# Recognizing a strand edge on a HicB family protein

A valine on the edge of a β-strand marks the middle of this site on a bacterial HicB family protein, offering both a backbone to pair with and a nonpolar side chain to cover. Its partner here is a 63-residue minibinder.

Target sequence: MRYKGYTGVVELDEGQGVLFGRVAGLRDVITFQGASVAEAVRAFHESVDDYLDFCASRGEPPQKAYSGRLVVRIDPRLHGELAVRAEASRMSLNALIEKSLETAVRPPAAESPPPPAVKSRPRTKRATR

Starting binder: QSLVEELKKIIEKARKEGKKYSSKVLKHEGDYYYAAYLRKSGKPFFFAILIPKEEYEKLKKEQ

Predicted structure:
């Protein structure tokens, strides 16, 4: 669902028996909930409006949703390696980059089951592989 | 783990305390947030905005 340039996504919260929602593509967090789709949509609009009012009351501009479009400058050799790997994997360069970046925002320990319970992954932000 | 799950816990506490408005500052994955909970016409709303580290530290002392 969309409102004033923001995109809302919802999921069922079975524990509370409601549709729980969040505005996507922001670092700021805006949430809403409703017992029905109609209520969730209304709550989404109200939450966005309250967020905008709050930003205005603080004299701060509200965040705009991230478009997913960014420009980066990388080593030309890395660029070529990514292009070759994307072709070999039959995926677009964009898709390969996105998949690789998902690893950067999720710690390796969070993505893999720990090795046998004895070897839970130590604290590291970098992918070890 | 997720910022949303941390915020849900904060809001649950504020709701149990019967607060009409509540706010907290929190740190999540290297970023700093000002989180606010509102109860308006019986309906809960909450949001968290990114804030500078200086603002986080100032508000943390006040809480």
């Amino acid at each position: 669902m969309r409102y004033k340039g923001y995109t809302g996504v919802v999921e069922l919260d079975e524990g509370q028996g409601v549709l729980f929602g969040r505005v996507a593509g922001l670092r700021d967090v805006i949430t809403f909930q409703g017992a029905s789709v109609a209520e969730a949509v209304r709550a989404f609009h109200e939450s966005v409006d309250d967020y905008l009012d709050f930003c205005a009351s603080r004299g701060e501009p509200p965040q705009k949703a991230y478009s997913g479009r960014l420009v980066v400058r990388i080593d030309p050799r890395l660029h070529g390696e990514l292009a070759v790997r994307a072709e070999a994997s039959r995926m677009s360069l964009n898709a390969l980059i996105e998949k690789s970046l998902e690893t950067a925002v999720r710690p390796p320990a969070a993505e893999s089951p720990p090795p046998p319970a004895v070897k839970s992954r130590p604290r590291t932000k970098r992918a070890t592989r | 783990q997720s910022l949303v799950e941390e915020l849900k816990k904060i809001i649950e506490k504020a709701r149990k305390e019967g607060k009409k408005y509540s706010s907290k500052v929190l740190k999540h994955e290297g970023d700093y947030y000002y989180a606010a909970y509102l109860r308006k016409s019986g309906k809960p709303f909450f949001f968290a905005i990114l804030i500078p580290k200086e603002e986080y530290e100032k508000l943390k002392k006040e809480q």

Binder F46 and A48, in strand 3, form backbone hydrogen bonds with target T31 and that valine, V29. On one side, binder helix 1 lies over target F20; on the other, binder F47 and I49 meet the target helix bearing F54.

Every structure and binding change described here is a computational prediction, not an observation. Each round modifies the template, the best design so far, and is compared with it.

## Round 1: H28Q

Binder H28, in strand 1, has no lasting contact with the target. Applied to this binder, H28Q yields predicted binding equivalent to the template's and is not kept. Q28 also stays off the target, although the pose shifts and binder Y37 takes over from Y34 against target F54.

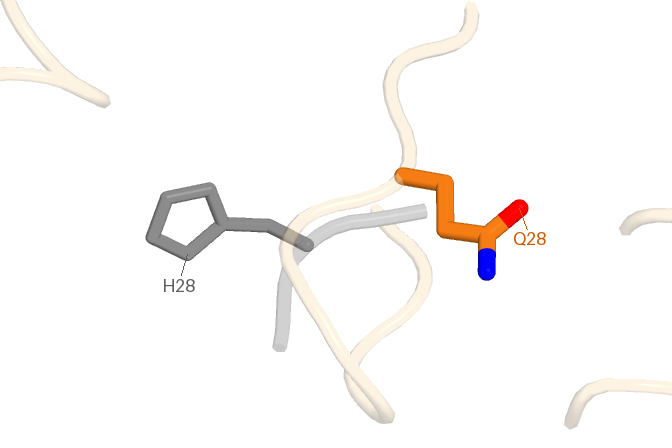
H28Q, with the old side chain gray and the new one orange; target residues, blue in other close-ups, are too distant to appear. Throughout, dashed lines are the polar contacts of just the one model drawn; a bond that most other predictions lack is treated as absent in the text.

## Round 2: V4E and F46Y

V4, in helix 1, rests against target F20 and R22, while F46 pairs with target T31. Owing to these replacements, the modelled complex weakens, and the template stands. No reliable pose emerges. A charge at a nonpolar contact may be costly, but the added tyrosine hydroxyl could also be responsible.

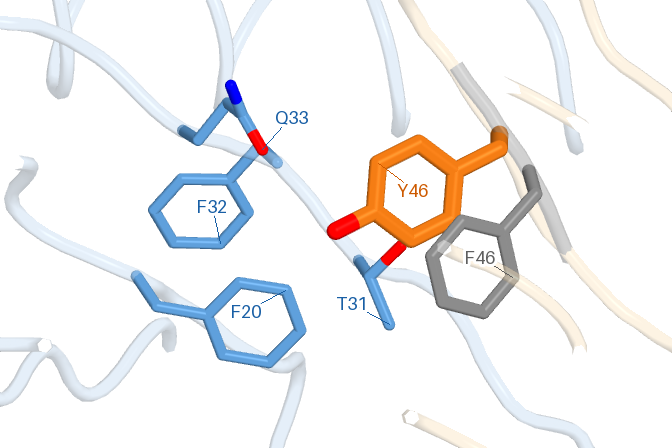
F46Y beside target F20, T31, F32 and Q33.

## Round 3: Q1M and F45G

Q1, at the binder's tip, has no steady partner; loop residue F45 leans on target E46 and S47. The pair leaves predicted binding essentially unchanged and is not retained. G45 only grazes target T31, and binder K40 loses its salt bridge to target D50. The ring at position 45 appears dispensable.

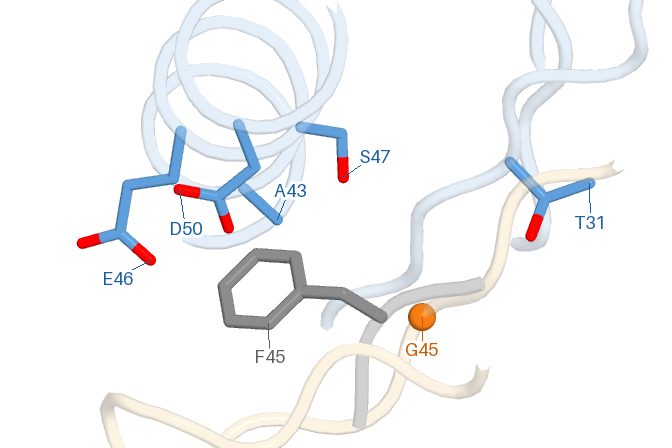
F45G with target T31, E46, S47 and D50.

## Round 4: K8F and E55W

K8, in helix 1, forms a salt bridge with target D13 and lies against F20; E55, in helix 2, bridges to target R58. These replacements yield a binder predicted to be looser and are discarded. The pose is uncertain, but neither aromatic side chain can form a salt bridge, a plausible cause.

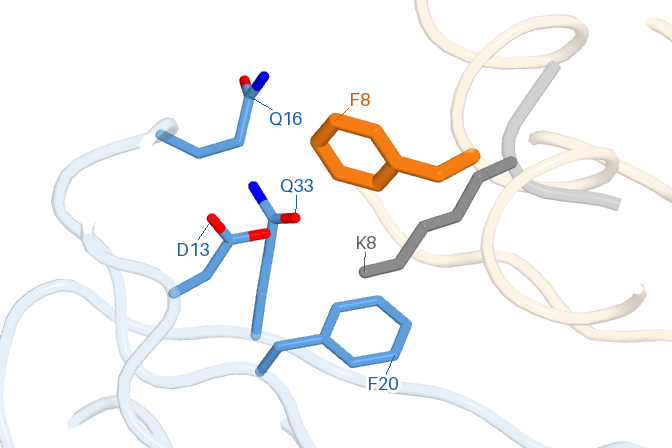
K8F among target D13, Q16, F20 and Q33.

## Round 5: F45N and F47M

Loop residue F45 covers target E46 and S47, and F47, in strand 3, touches target I30 and F54. With both replaced, the computed complex strengthens and becomes the template.

N45 hydrogen-bonds to target S47, and M47 settles against target D50, Y51 and F54. An amide probably suits the polar patch, and flexible methionine may follow the helix surface better than a rigid ring, though their contributions cannot be separated.

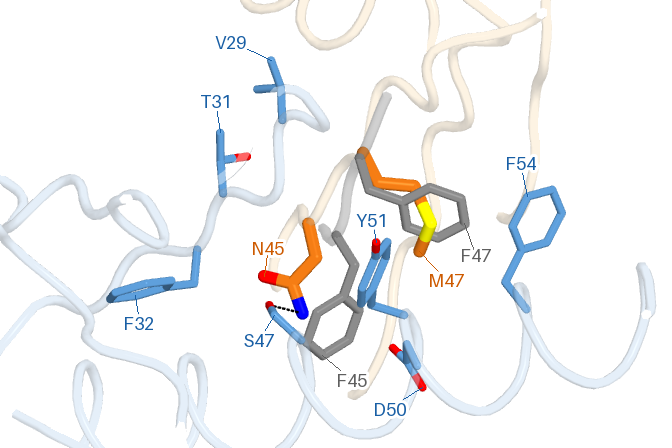
F47M and F45N with target T31, S47, D50, Y51 and F54.

## Round 6: K8R, H28Q, E29V and R39M

K8 engages target D13 and F20, whereas binder H28 and E29 in strand 1 and R39 in a loop lack steady contacts. The set strengthens predicted binding, and all four are carried forward.

In a shifted pose, R8 keeps lysine's partners and adds a hydrogen bond to target Q16, while M39 lies against target S47 and D50. Binder Q28 and V29 remain unengaged. Arginine's broader hydrogen bonding and methionine's packing are both plausible contributors.

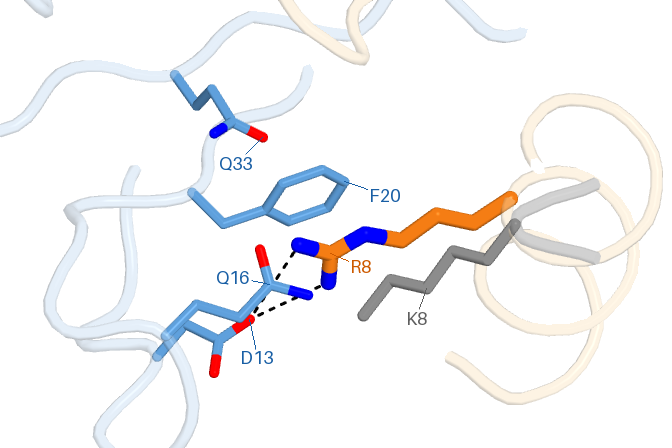
K8R near target D13, Q16, F20 and Q33, with the old binder laid onto the new pose.

## Round 7: K24Y and P44K

Both positions are in binder loops: K24 has no regular partner, and P44 touches target Q33. Together the replacements yield a tighter binder in the prediction, which becomes the template. Y24 remains free and K44 still touches target Q33, so the contacts do not explain the gain.

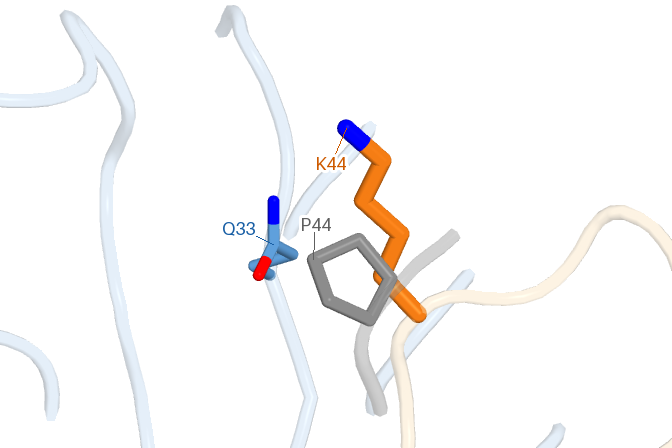
P44K beside target Q33.

## Round 8: Q1R, L7S, Y37H and L50F

Terminal Q1 now hydrogen-bonds to target E11, L7 in helix 1 covers target V29, and Y37 in strand 2 meets target F54. L50, in strand 3, touches target R27 and makes a backbone hydrogen bond to target D28.

Owing to these replacements, the modelled complex weakens sharply, and none is kept. No dependable pose remains. Lost nonpolar packing is a possible cause, but no single replacement can be blamed.

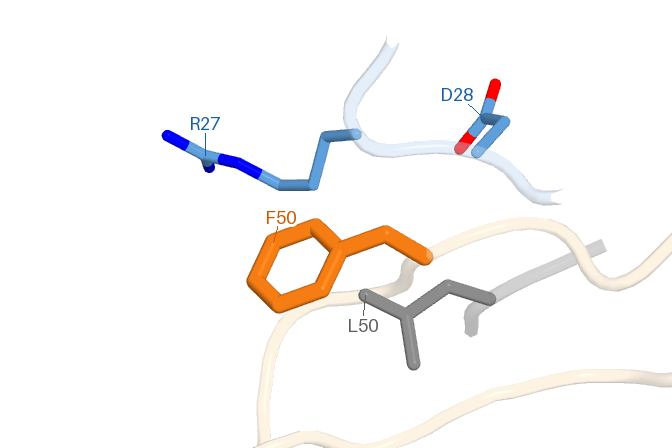
L50F beside target R27 and D28.

## Round 9: K19L

Binder K19 sits in a loop without a steady target partner. K19L strengthens predicted binding and joins the template. Leucine makes no lasting contact either, but the pose shifts and binder K40 gains a backbone hydrogen bond to target D50. The effect is presumably indirect.

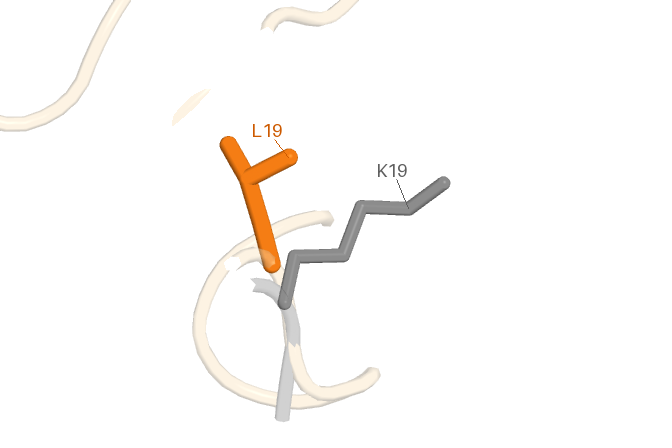
K19L, with the old binder laid onto the new pose and no target residue near enough to draw.

## Round 10: R8L

R8, in helix 1, pairs with the charge of target D13 and rests on F20. Applied alone, R8L yields a binder expected to hold more loosely, so arginine stays. The pose shifts, and leucine keeps neither contact. This suggests that the position needs reach and positive charge, which a shorter nonpolar group cannot supply.

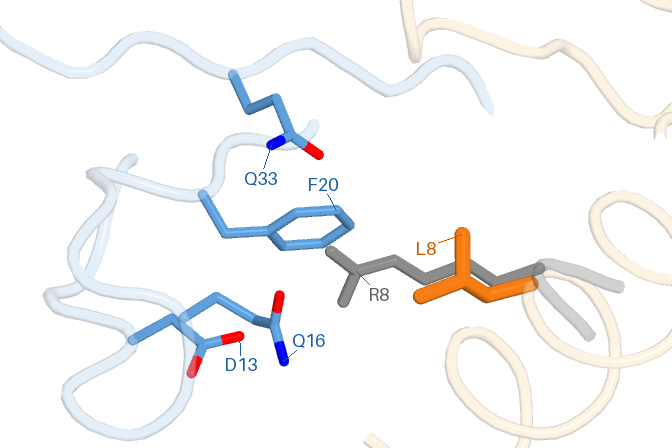
R8L with target D13, Q16, F20 and Q33.

## Round 11: M39N and M47W

Loop residue M39 lies against target S47 and D50, and M47, in strand 3, against target Y51 and F54. With these replacements, the predicted complex weakens greatly, and both methionines stay.

N39 merely brushes target D50. W47 spreads over target I30, D50, Y51 and F54, but the pose shifts and binder S41 loses its hold on target E46 and D50. The bulky indole may displace the loop, or the shorter asparagine may fail to support it.

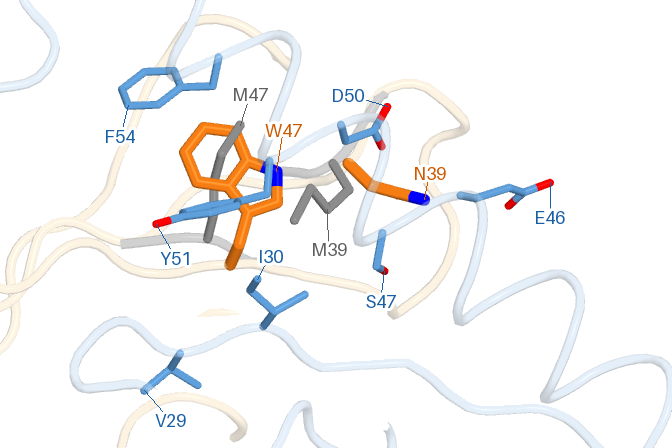
M47W and M39N with target I30, E46, S47, D50, Y51 and F54.

## Round 12: E6F, A36L, G42N and L50E

Binder E6 in helix 1, A36 in strand 2 and G42 in a loop have no steady contacts; L50, in strand 3, meets target R27 and D28. The combination strengthens computed binding and becomes the template.

E50 preserves leucine's contacts and adds a salt bridge to target R27. N42 skims target E46 and D50, while F6 and L36 stay unengaged. As the pose shifts, binder V4 replaces L7 against target V29, and R8 gains a hydrogen bond to target Q33. The new charge pair is a reasonable explanation, though it is not tested alone.

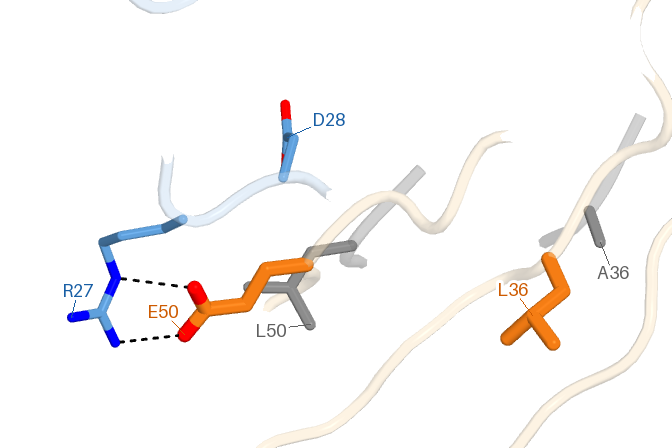
L50E and A36L, shown with target R27 and D28.

## Round 13: R8K and M39R

R8, in helix 1, contacts target D13, Q16, Q33 and F20; loop residue M39 lies against target I30, S47 and D50. Restoring the starting residues yields a far looser binder in the prediction, and the template stands.

K8 keeps the salt bridge and packing but loses the hydrogen bonds to the target glutamines. R39 bonds to target S47 and D50 but leaves I30, and neighbouring binder K40 and S41 lose contacts as the pose shifts. A new salt bridge to target D50 apparently cannot repay the combined losses.

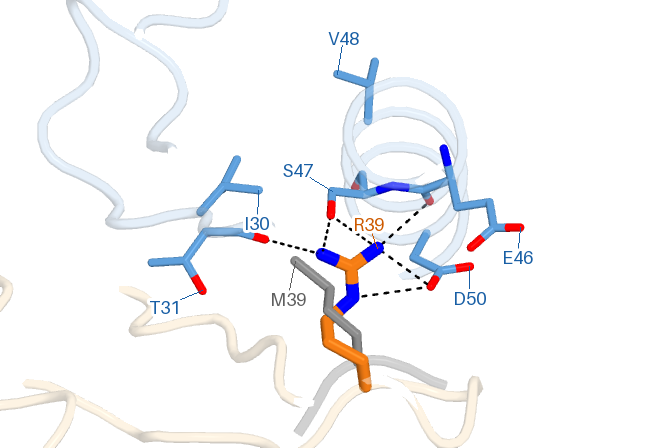
M39R among target I30, E46, S47 and D50.

## Round 14: I10V

Binder I10, in helix 1, makes no persistent target contact. After I10V, the modelled complex holds about as before, and isoleucine is retained. V10 is likewise unengaged. Binder R8 loses its hydrogen bond to target Q33, suggesting that this particular bond matters little.

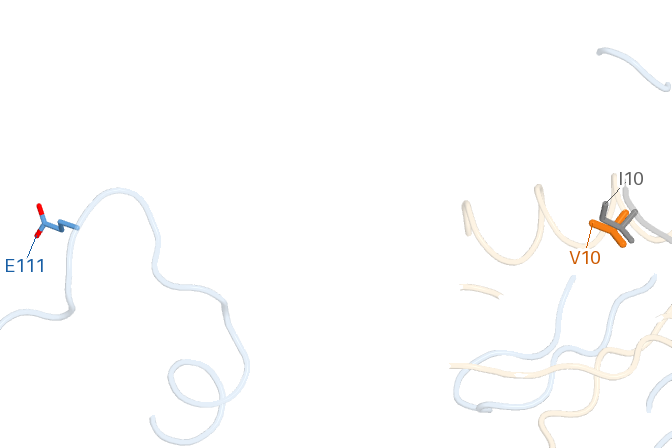
I10V, shown with target E111.

## Round 15: V29D, Y32N, K44S and P52S

Binder V29 in strand 1, Y32 in strand 2 and P52 in a loop lack steady partners; loop residue K44 touches target Q33. The replacements weaken predicted binding and are dropped.

S44 still touches target Q33, and the others remain off the interface. Elsewhere, binder V4 leaves target V29 and binder M39 leaves target D50. Aspartate and asparagine are poor strand formers, so the binder's sheet may support the interface less well.

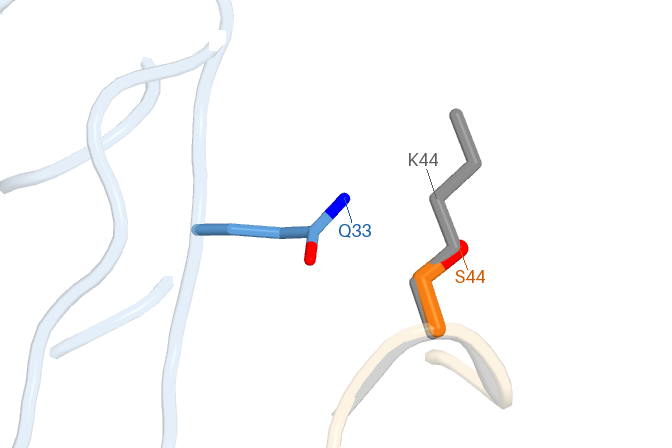
K44S beside target Q33.

## Round 16: Q28N and A48M

Binder Q28, in strand 1, has no stable contact, while A48, in strand 3, pairs with the backbone of target V29 and nestles against it. These replacements yield a binder predicted to be much looser and are not kept.

N28 stays free and M48 retains alanine's contacts, but the pose shifts and binder V4 loses target R22 and V29. The longer side chain may wedge helix 1 out of place, although Q28N could contribute.

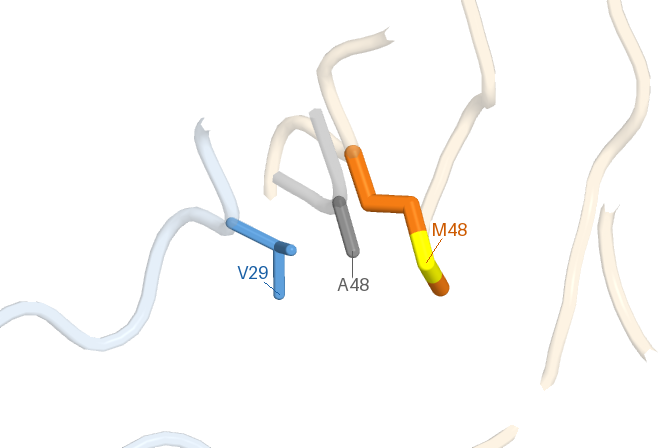
A48M beside target V29.

## What this target wants from a binder

The best design is the template from round 12, predicted to bind far better than the starting binder, with a confidently modelled interface. It carries E6F, K8R, K19L, K24Y, H28Q, E29V, A36L, R39M, G42N, P44K, F45N, F47M and L50E.

Final binder: QSLVEFLRKIIEKARKEGLKYSSYVLKQVGDYYYALYLMKSNKKNFMAIEIPKEEYEKLKKEQ

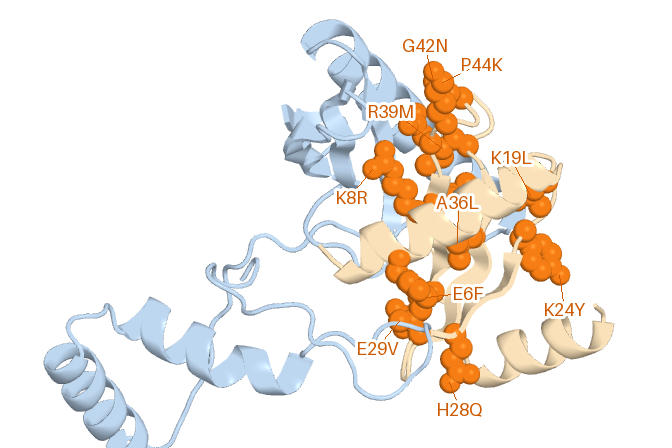
The whole final complex, with the target pale blue, the binder pale orange and side chains that differ from the start as orange spheres.

The predictions favor a binder strand paired with target V29 and T31 through F46 and a small residue, alanine, at position 48. On one flank, they favor nonpolar V4 over target F20 and a long cation at position 8, probably best supplied by arginine, reaching target D13 and Q16.

On the other flank, the favored design covers target Y51 and F54 with Y37, flexible M47 and I49. Its loop places M39, K40 and S41 against target D50 and accepts polar asparagine at position 45. Binder glutamates 50 and 55 complement target R27 and R58.

The clearest thing to avoid is a nonpolar residue at position 8. Evidence from combined replacements also argues against extra bulk at 47 or 48, charge at 4, polar substitutes for M39, and poor strand formers in the binder's sheet. Positions without target contacts can still change predicted binding, and a new contact appears worthwhile only when the surrounding interface stays well seated.